The target is an ArnR1-like winged helix-turn-helix domain-containing protein from an unclassified Methanosphaera.

Target sequence: MVMDITKSILRSLLVNQEVGTIISSKKFNKLQIWKEEVTPYLEKLQNMGYIDSYRKSMGIKFKILKPISLNTISNL

Starting nanobody, numbered sequentially: QVQLQESGGGVVGPGGSLRLACAFSGRVSLINYVAWFRQTPGEERDFVAAISYRSGSASYGDFVEGRFTITRDNAKNTVNLQMNFLKPEDTADYYCAAILKISPDTREGYWGQGTQVTVSS

Every structure and outcome here is computed rather than measured, so each statement about binding is a prediction from a modelled interface.

## Methionine at 97

In CDR3, the binder's A97 rests against target I5. What does A to M at position 97 do? It brings a large predicted loss against the starting design, our reference. No reliable pose emerges, perhaps because methionine needs more room than this spot offers.

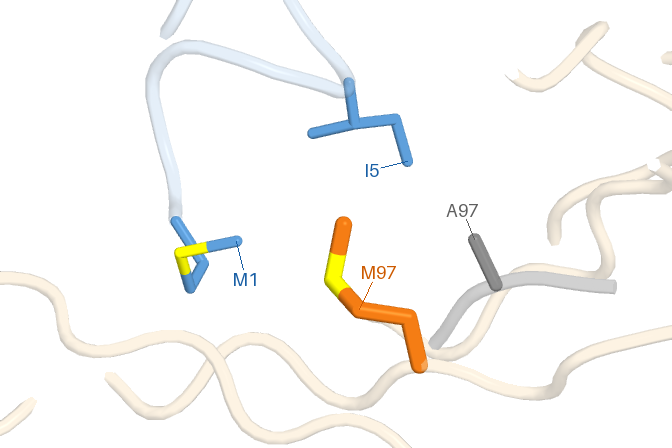
A to M at position 97 near target M1 and I5, with the old side chain gray, the new one orange and target residues blue. Only one of the repeated predictions is pictured each time, with dashes for its possible hydrogen bonds; the description keeps to bonds found in a majority of the models.

## Positions 33 and 97

The binder's Y33, in CDR1, touches target I33 and W34 and hydrogen-bonds to the I33 backbone. What if Y to L at position 33 accompanies A to M at position 97, beside target I5? The modelled interface deteriorates, though less than with methionine alone. Leucine may soften the damage, but the pose is too uncertain to show how.

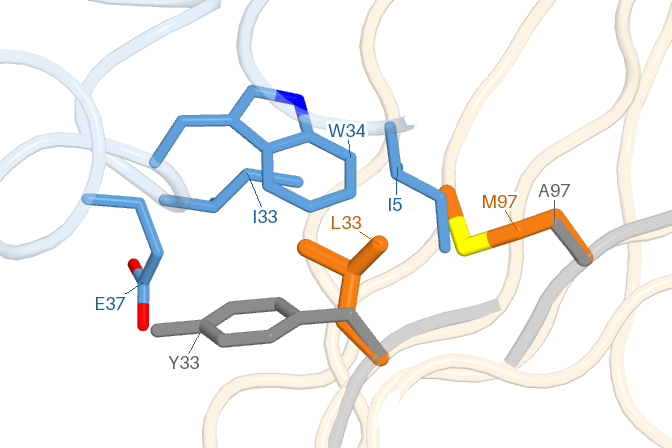
Y to L at position 33 and A to M at position 97, laid onto the reference pose near target I5, I33 and W34.

## Tryptophan at 97

Does A to W at position 97 suit alanine's contact with target I5? The predicted loss is large, and the binder finds no dependable placement. Like methionine, tryptophan is hydrophobic but bulky, which suggests that size is the obstacle.

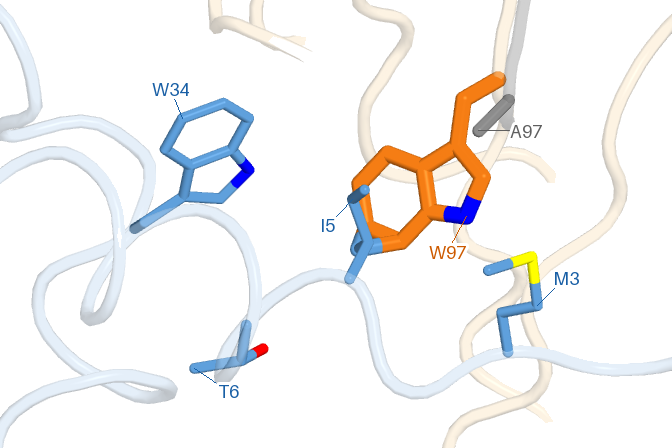
A to W at position 97 near target M3, I5, T6 and W34.

## Basic residues in CDR3

Binder R107 touches target V2 and forms salt bridges with E36 and E37, while binder G109 grazes target M1, V2 and I5. How do R to K at position 107 and G to R at position 109 fare? The modelled interface deteriorates sharply, leaving the pose unresolved. Lysine keeps the charge but lacks arginine's broad hydrogen-bonding tip, though either substitution could be responsible.

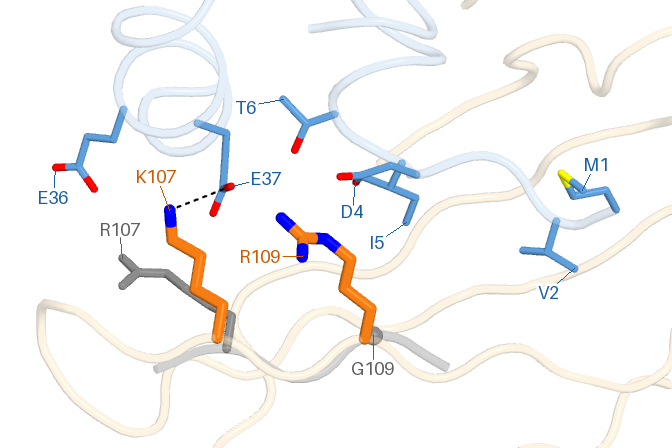
R to K at position 107 and G to R at position 109 near target V2, I5, E36 and E37.

## Positions 33 and 105

Binder Y33 lies against target I33 and W34, whereas D105 in CDR3 has no lasting target contact. What follows from Y to L at position 33 with D to Y at position 105? The pair gives a predicted gain and becomes the reference.

L33 keeps the hydrophobic contacts without the hydrogen bond, and Y105 makes no consistent contact. Binder F47 now reaches target W34, and binder I99 reaches target E37. Closer packing may help, but neither substitution can be credited alone.

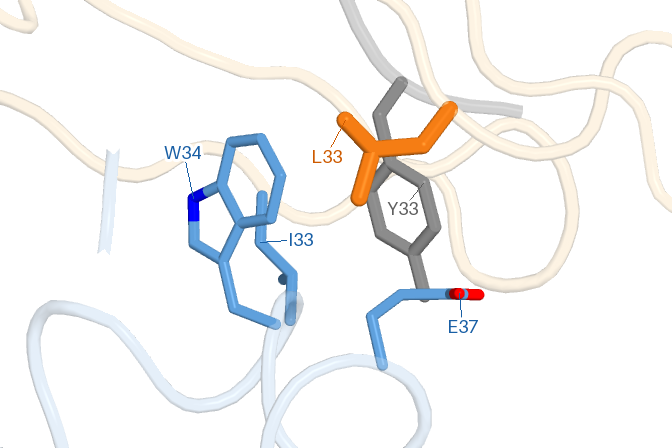
Y to L at position 33 near target I33, W34 and E37.

## Tyrosine at 107

Binder R107 pairs with target E36 and E37. Can R to Y at position 107 serve instead? The result is a predicted loss, with no trustworthy pose. A neutral ring cannot form salt bridges, which probably matters beside these glutamates.

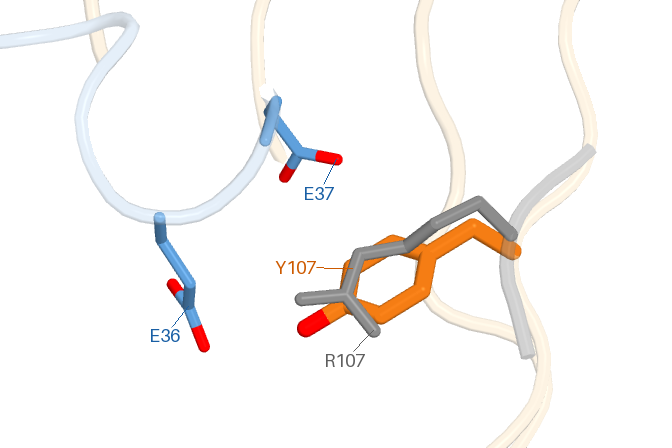
R to Y at position 107, laid onto the reference pose near target E36 and E37.

## Positions 33 and 59

Binder L33 touches target I33 and W34, and S59 in CDR2 touches target K30 and I33. What about L to F at position 33 with S to D at position 59? The modelled interface deteriorates. F33 adds contact with target E37, and D59 moves to target K27 and L31. However, binder R54 loses its salt bridge to target E36, and binder I99 leaves target E37. These losses may outweigh the additions.

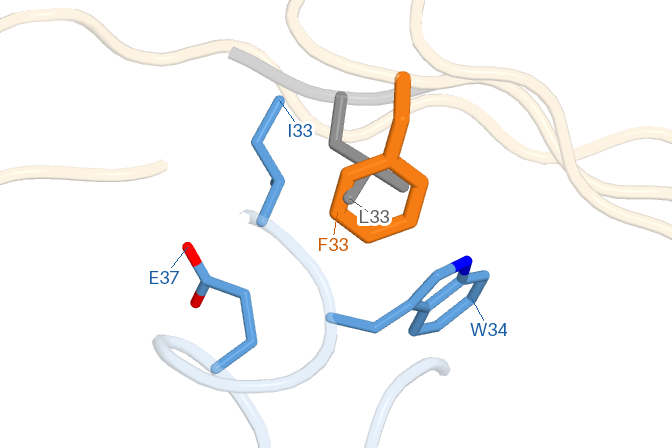
L to F at position 33 near target I33, W34 and E37.

## Asparagine at 109

Binder G109 only brushes target I5. What happens with G to N at position 109? The modelled interface improves, and this design becomes the reference.

N109 lies against target I5 and hydrogen-bonds to its backbone, plausibly adding an anchor that glycine cannot provide. The pose also shifts: binder L33, A35 and F47 leave target W34, while binder L33, A50 and S52 settle against target L31.

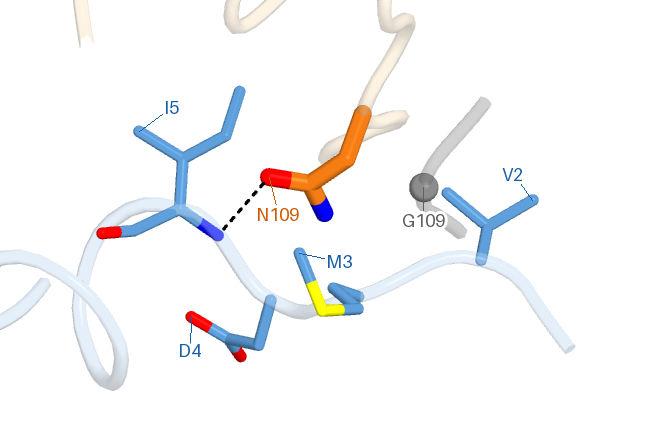
G to N at position 109 near target V2, M3, D4 and I5.

## Arginine at 50

In CDR2, binder A50 now touches target L31. How does A to R at position 50 turn out? It produces a predicted loss. In a different pose, R50 touches target I33 and W34, hydrogen-bonds to the I33 backbone and forms a salt bridge with E37. The long side chain probably disrupts the fit around target L31, costing more than it adds.

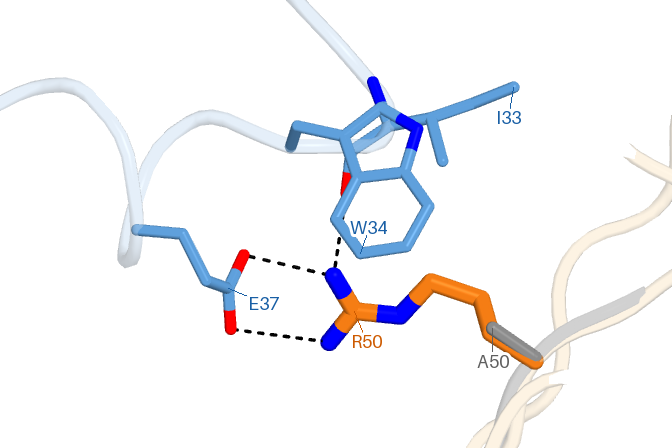
A to R at position 50 near target I33, W34 and E37, with the old binder laid onto the new pose.

## Positions 52 and 109

Binder S52 touches target L31, and binder N109 holds the target's I5 backbone. Do S to R at position 52 and N to K at position 109 make a difference? The prediction is essentially unchanged, so the reference stays.

R52 hydrogen-bonds to the target's I33 backbone, while K109 forms a salt bridge with target D4 and a hydrogen bond with T6. The pose shifts, and binder L33 and A50 lose target L31, so the changes seem to cancel.

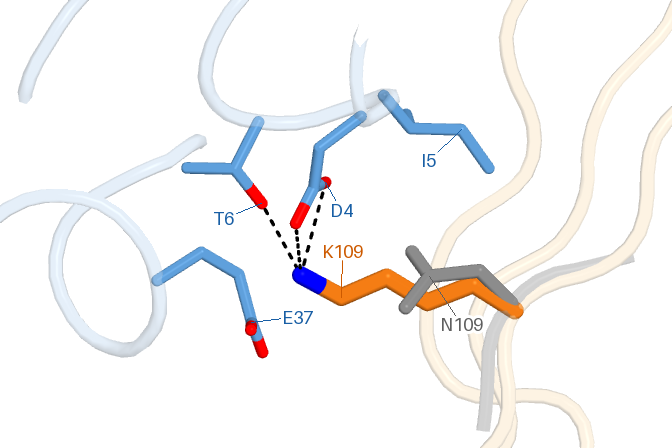
N to K at position 109 near target D4, I5 and T6, with the old binder laid onto the new pose.

## Isoleucine at 57

In CDR2, binder S57 sits against target K30. Does S to I at position 57 suit that site? The modelled interface deteriorates. I57 still touches K30, but binder A58 and S59 lose hydrogen bonds to target K30 and K27, respectively, and binder R54 leaves target Q32. The larger hydrophobic side chain may unsettle the loop.

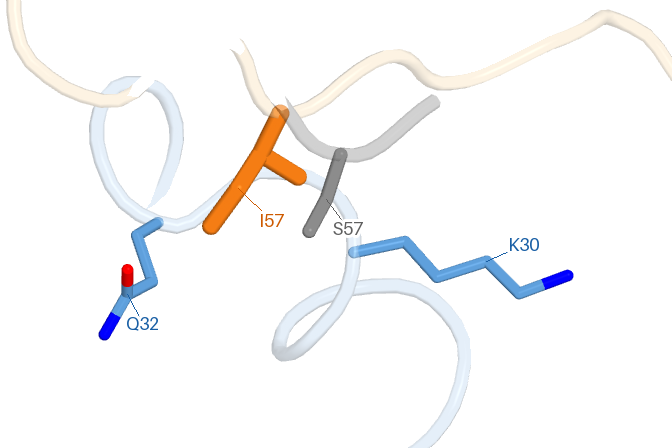
S to I at position 57 near target K30 and Q32.

## Positions 55 and 99

Binder S55 in CDR2 touches target Q32 and hydrogen-bonds to the K30 backbone, while binder I99 touches target I5. What comes of S to K at position 55 with I to L at position 99? A predicted gain makes this the reference.

K55 stays against target Q32, and L99 meets target E37. Binder S57 gains a hydrogen bond to the target's K30 backbone, while binder K55 and A58 lack their positions' earlier bonds to K30. These exchanges do not clearly explain the gain or single out either substitution.

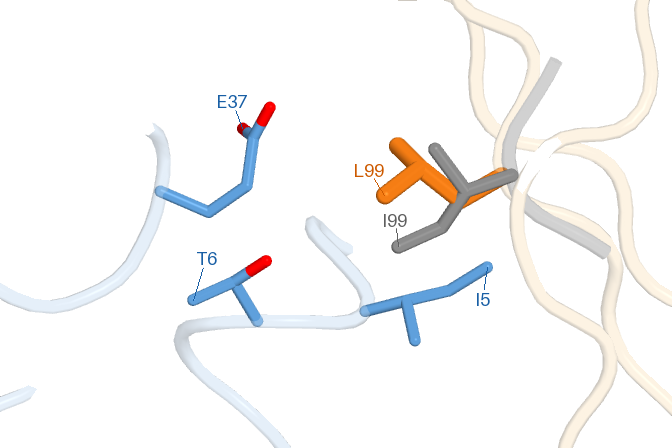
I to L at position 99 near target I5, T6 and E37.

## Tyrosine at 59

Binder S59 touches target K27 and L31 and hydrogen-bonds to the K27 backbone. Is there room for S to Y at position 59? A large predicted loss follows. Y59 touches the same residues without the hydrogen bond, and binder S57 and Y60 lose theirs to target K30 and K27. The ring probably pushes this stretch out of alignment.

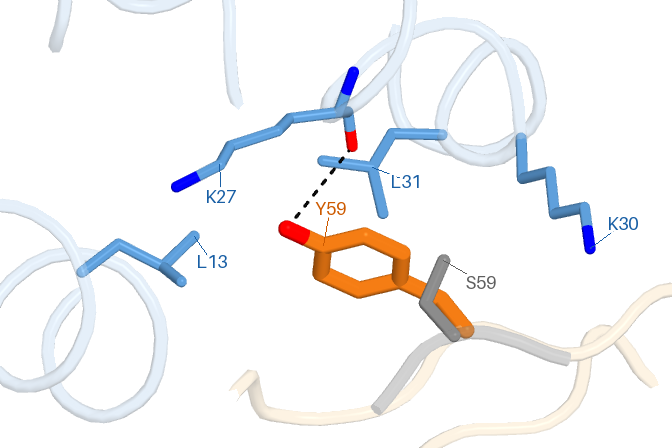
S to Y at position 59 near target K27, K30 and L31.

## Positions 59 and 107

Binder S59 bonds to the target's K27 backbone, and binder R107 pairs with target E36 and E37. What do S to D at position 59 and R to S at position 107 yield? Together they give a predicted loss.

D59 gains a salt bridge to target K27, but binder D62 loses its own, and the backbone bond at 59 disappears. S107 only hydrogen-bonds to target E37, although binder K101 now pairs with that glutamate. Either substitution could explain the decline.

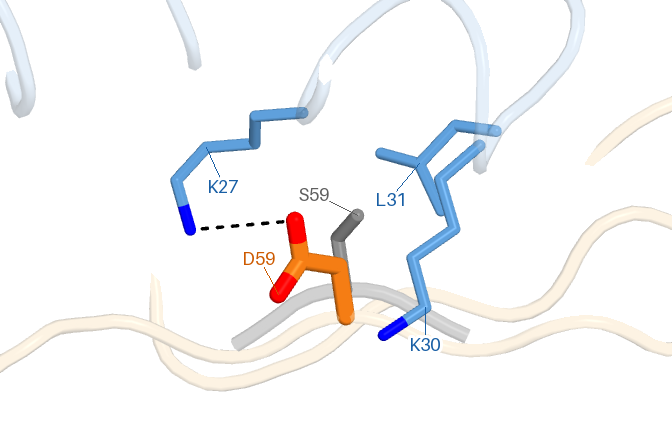
S to D at position 59 near target K27, K30 and L31.

## Glycine at 57

Binder S57 hydrogen-bonds to the target's K30 backbone. Does S to G at position 57 matter? The modelled interface holds about level, and the reference stays. G57 merely skims target K30 and L31, suggesting that this hydrogen bond is dispensable.

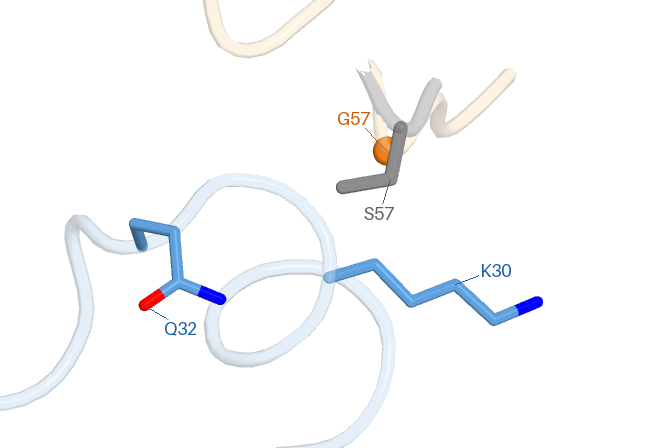
S to G at position 57 near target K30 and Q32.

## Positions 97 and 99

Binder A97 touches target I5, and binder L99 touches target E37. How does A to M at position 97 fare alongside L to S at position 99? The modelled interface deteriorates greatly, with no convincing pose. A smaller neighbour apparently does not offset methionine's bulk, and serine's own effect is unknown.

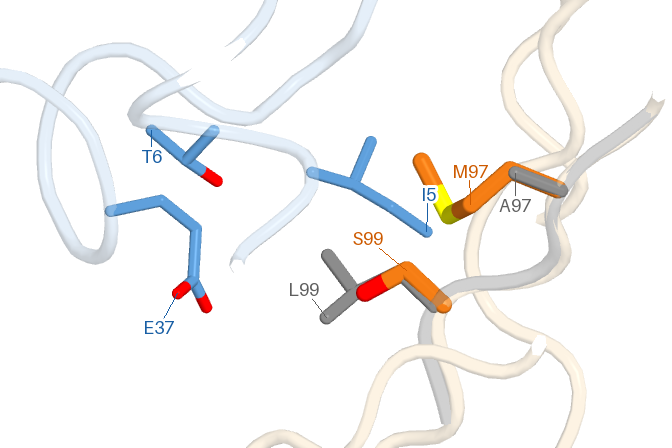
A to M at position 97 and L to S at position 99, laid onto the reference pose near target I5, T6 and E37.

## Threonines in CDR2

Binder I51 has only glancing contact with target L31, and binder S57 bonds to the target's K30 backbone. What about I to T at position 51 with S to T at position 57? The predicted difference is negligible, and neither is kept. T51 remains marginal, while T57 preserves the hydrogen bond, probably through its serine-like hydroxyl.

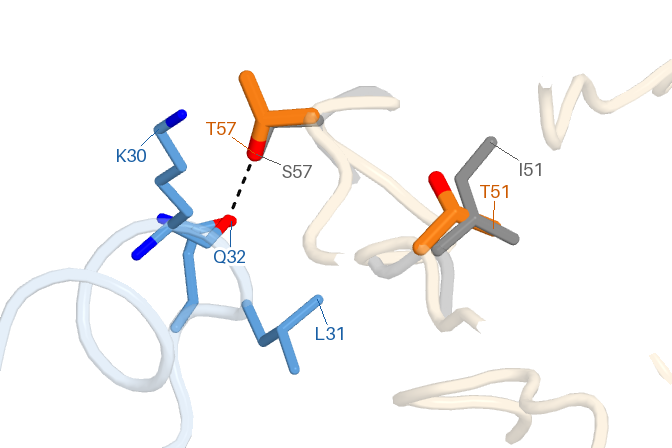
I to T at position 51 and S to T at position 57 near target K30, L31 and Q32.

## What this target wants

The best design carries L33, K55, L99, Y105 and N109, with a confidently modelled interface and a large predicted gain over the start.

Final sequence: QVQLQESGGGVVGPGGSLRLACAFSGRVSLINLVAWFRQTPGEERDFVAAISYRKGSASYGDFVEGRFTITRDNAKNTVNLQMNFLKPEDTADYYCAALLKISPYTRENYWGQGTQVTVSS

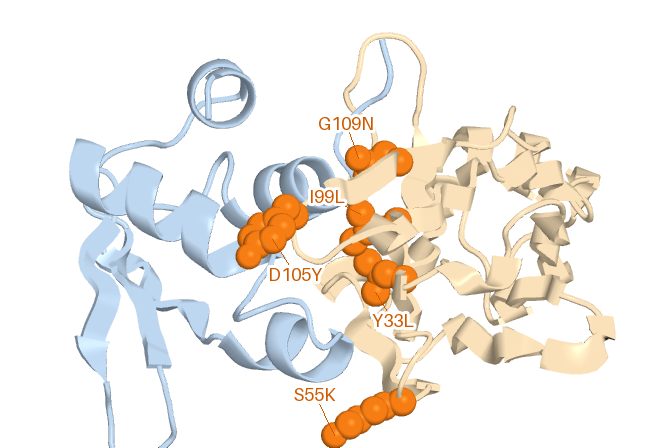
The final complex, with the target pale blue, the binder pale orange and the substituted side chains as orange spheres.

The predictions favor hydrophobic cover for target I5, S8 and I9, shared among binder framework residues F37, F47 and W111. Beside target I5, binder position 97 does best as alanine, and asparagine at 109 adds a backbone hydrogen bond.

Target E36 and E37 suit the binder's positive K101 and R107, and every design replacing R107 brings a predicted loss. Target K27 pairs with binder D62.

Along target K27 to Q32, the predictions favor leucine at binder position 33, alanine at 50 and serine at 59, while 57 tolerates serine, glycine or threonine. They argue against bulk at 50, 57, 59 and 97, and against new salt bridges that come at the expense of the existing fit.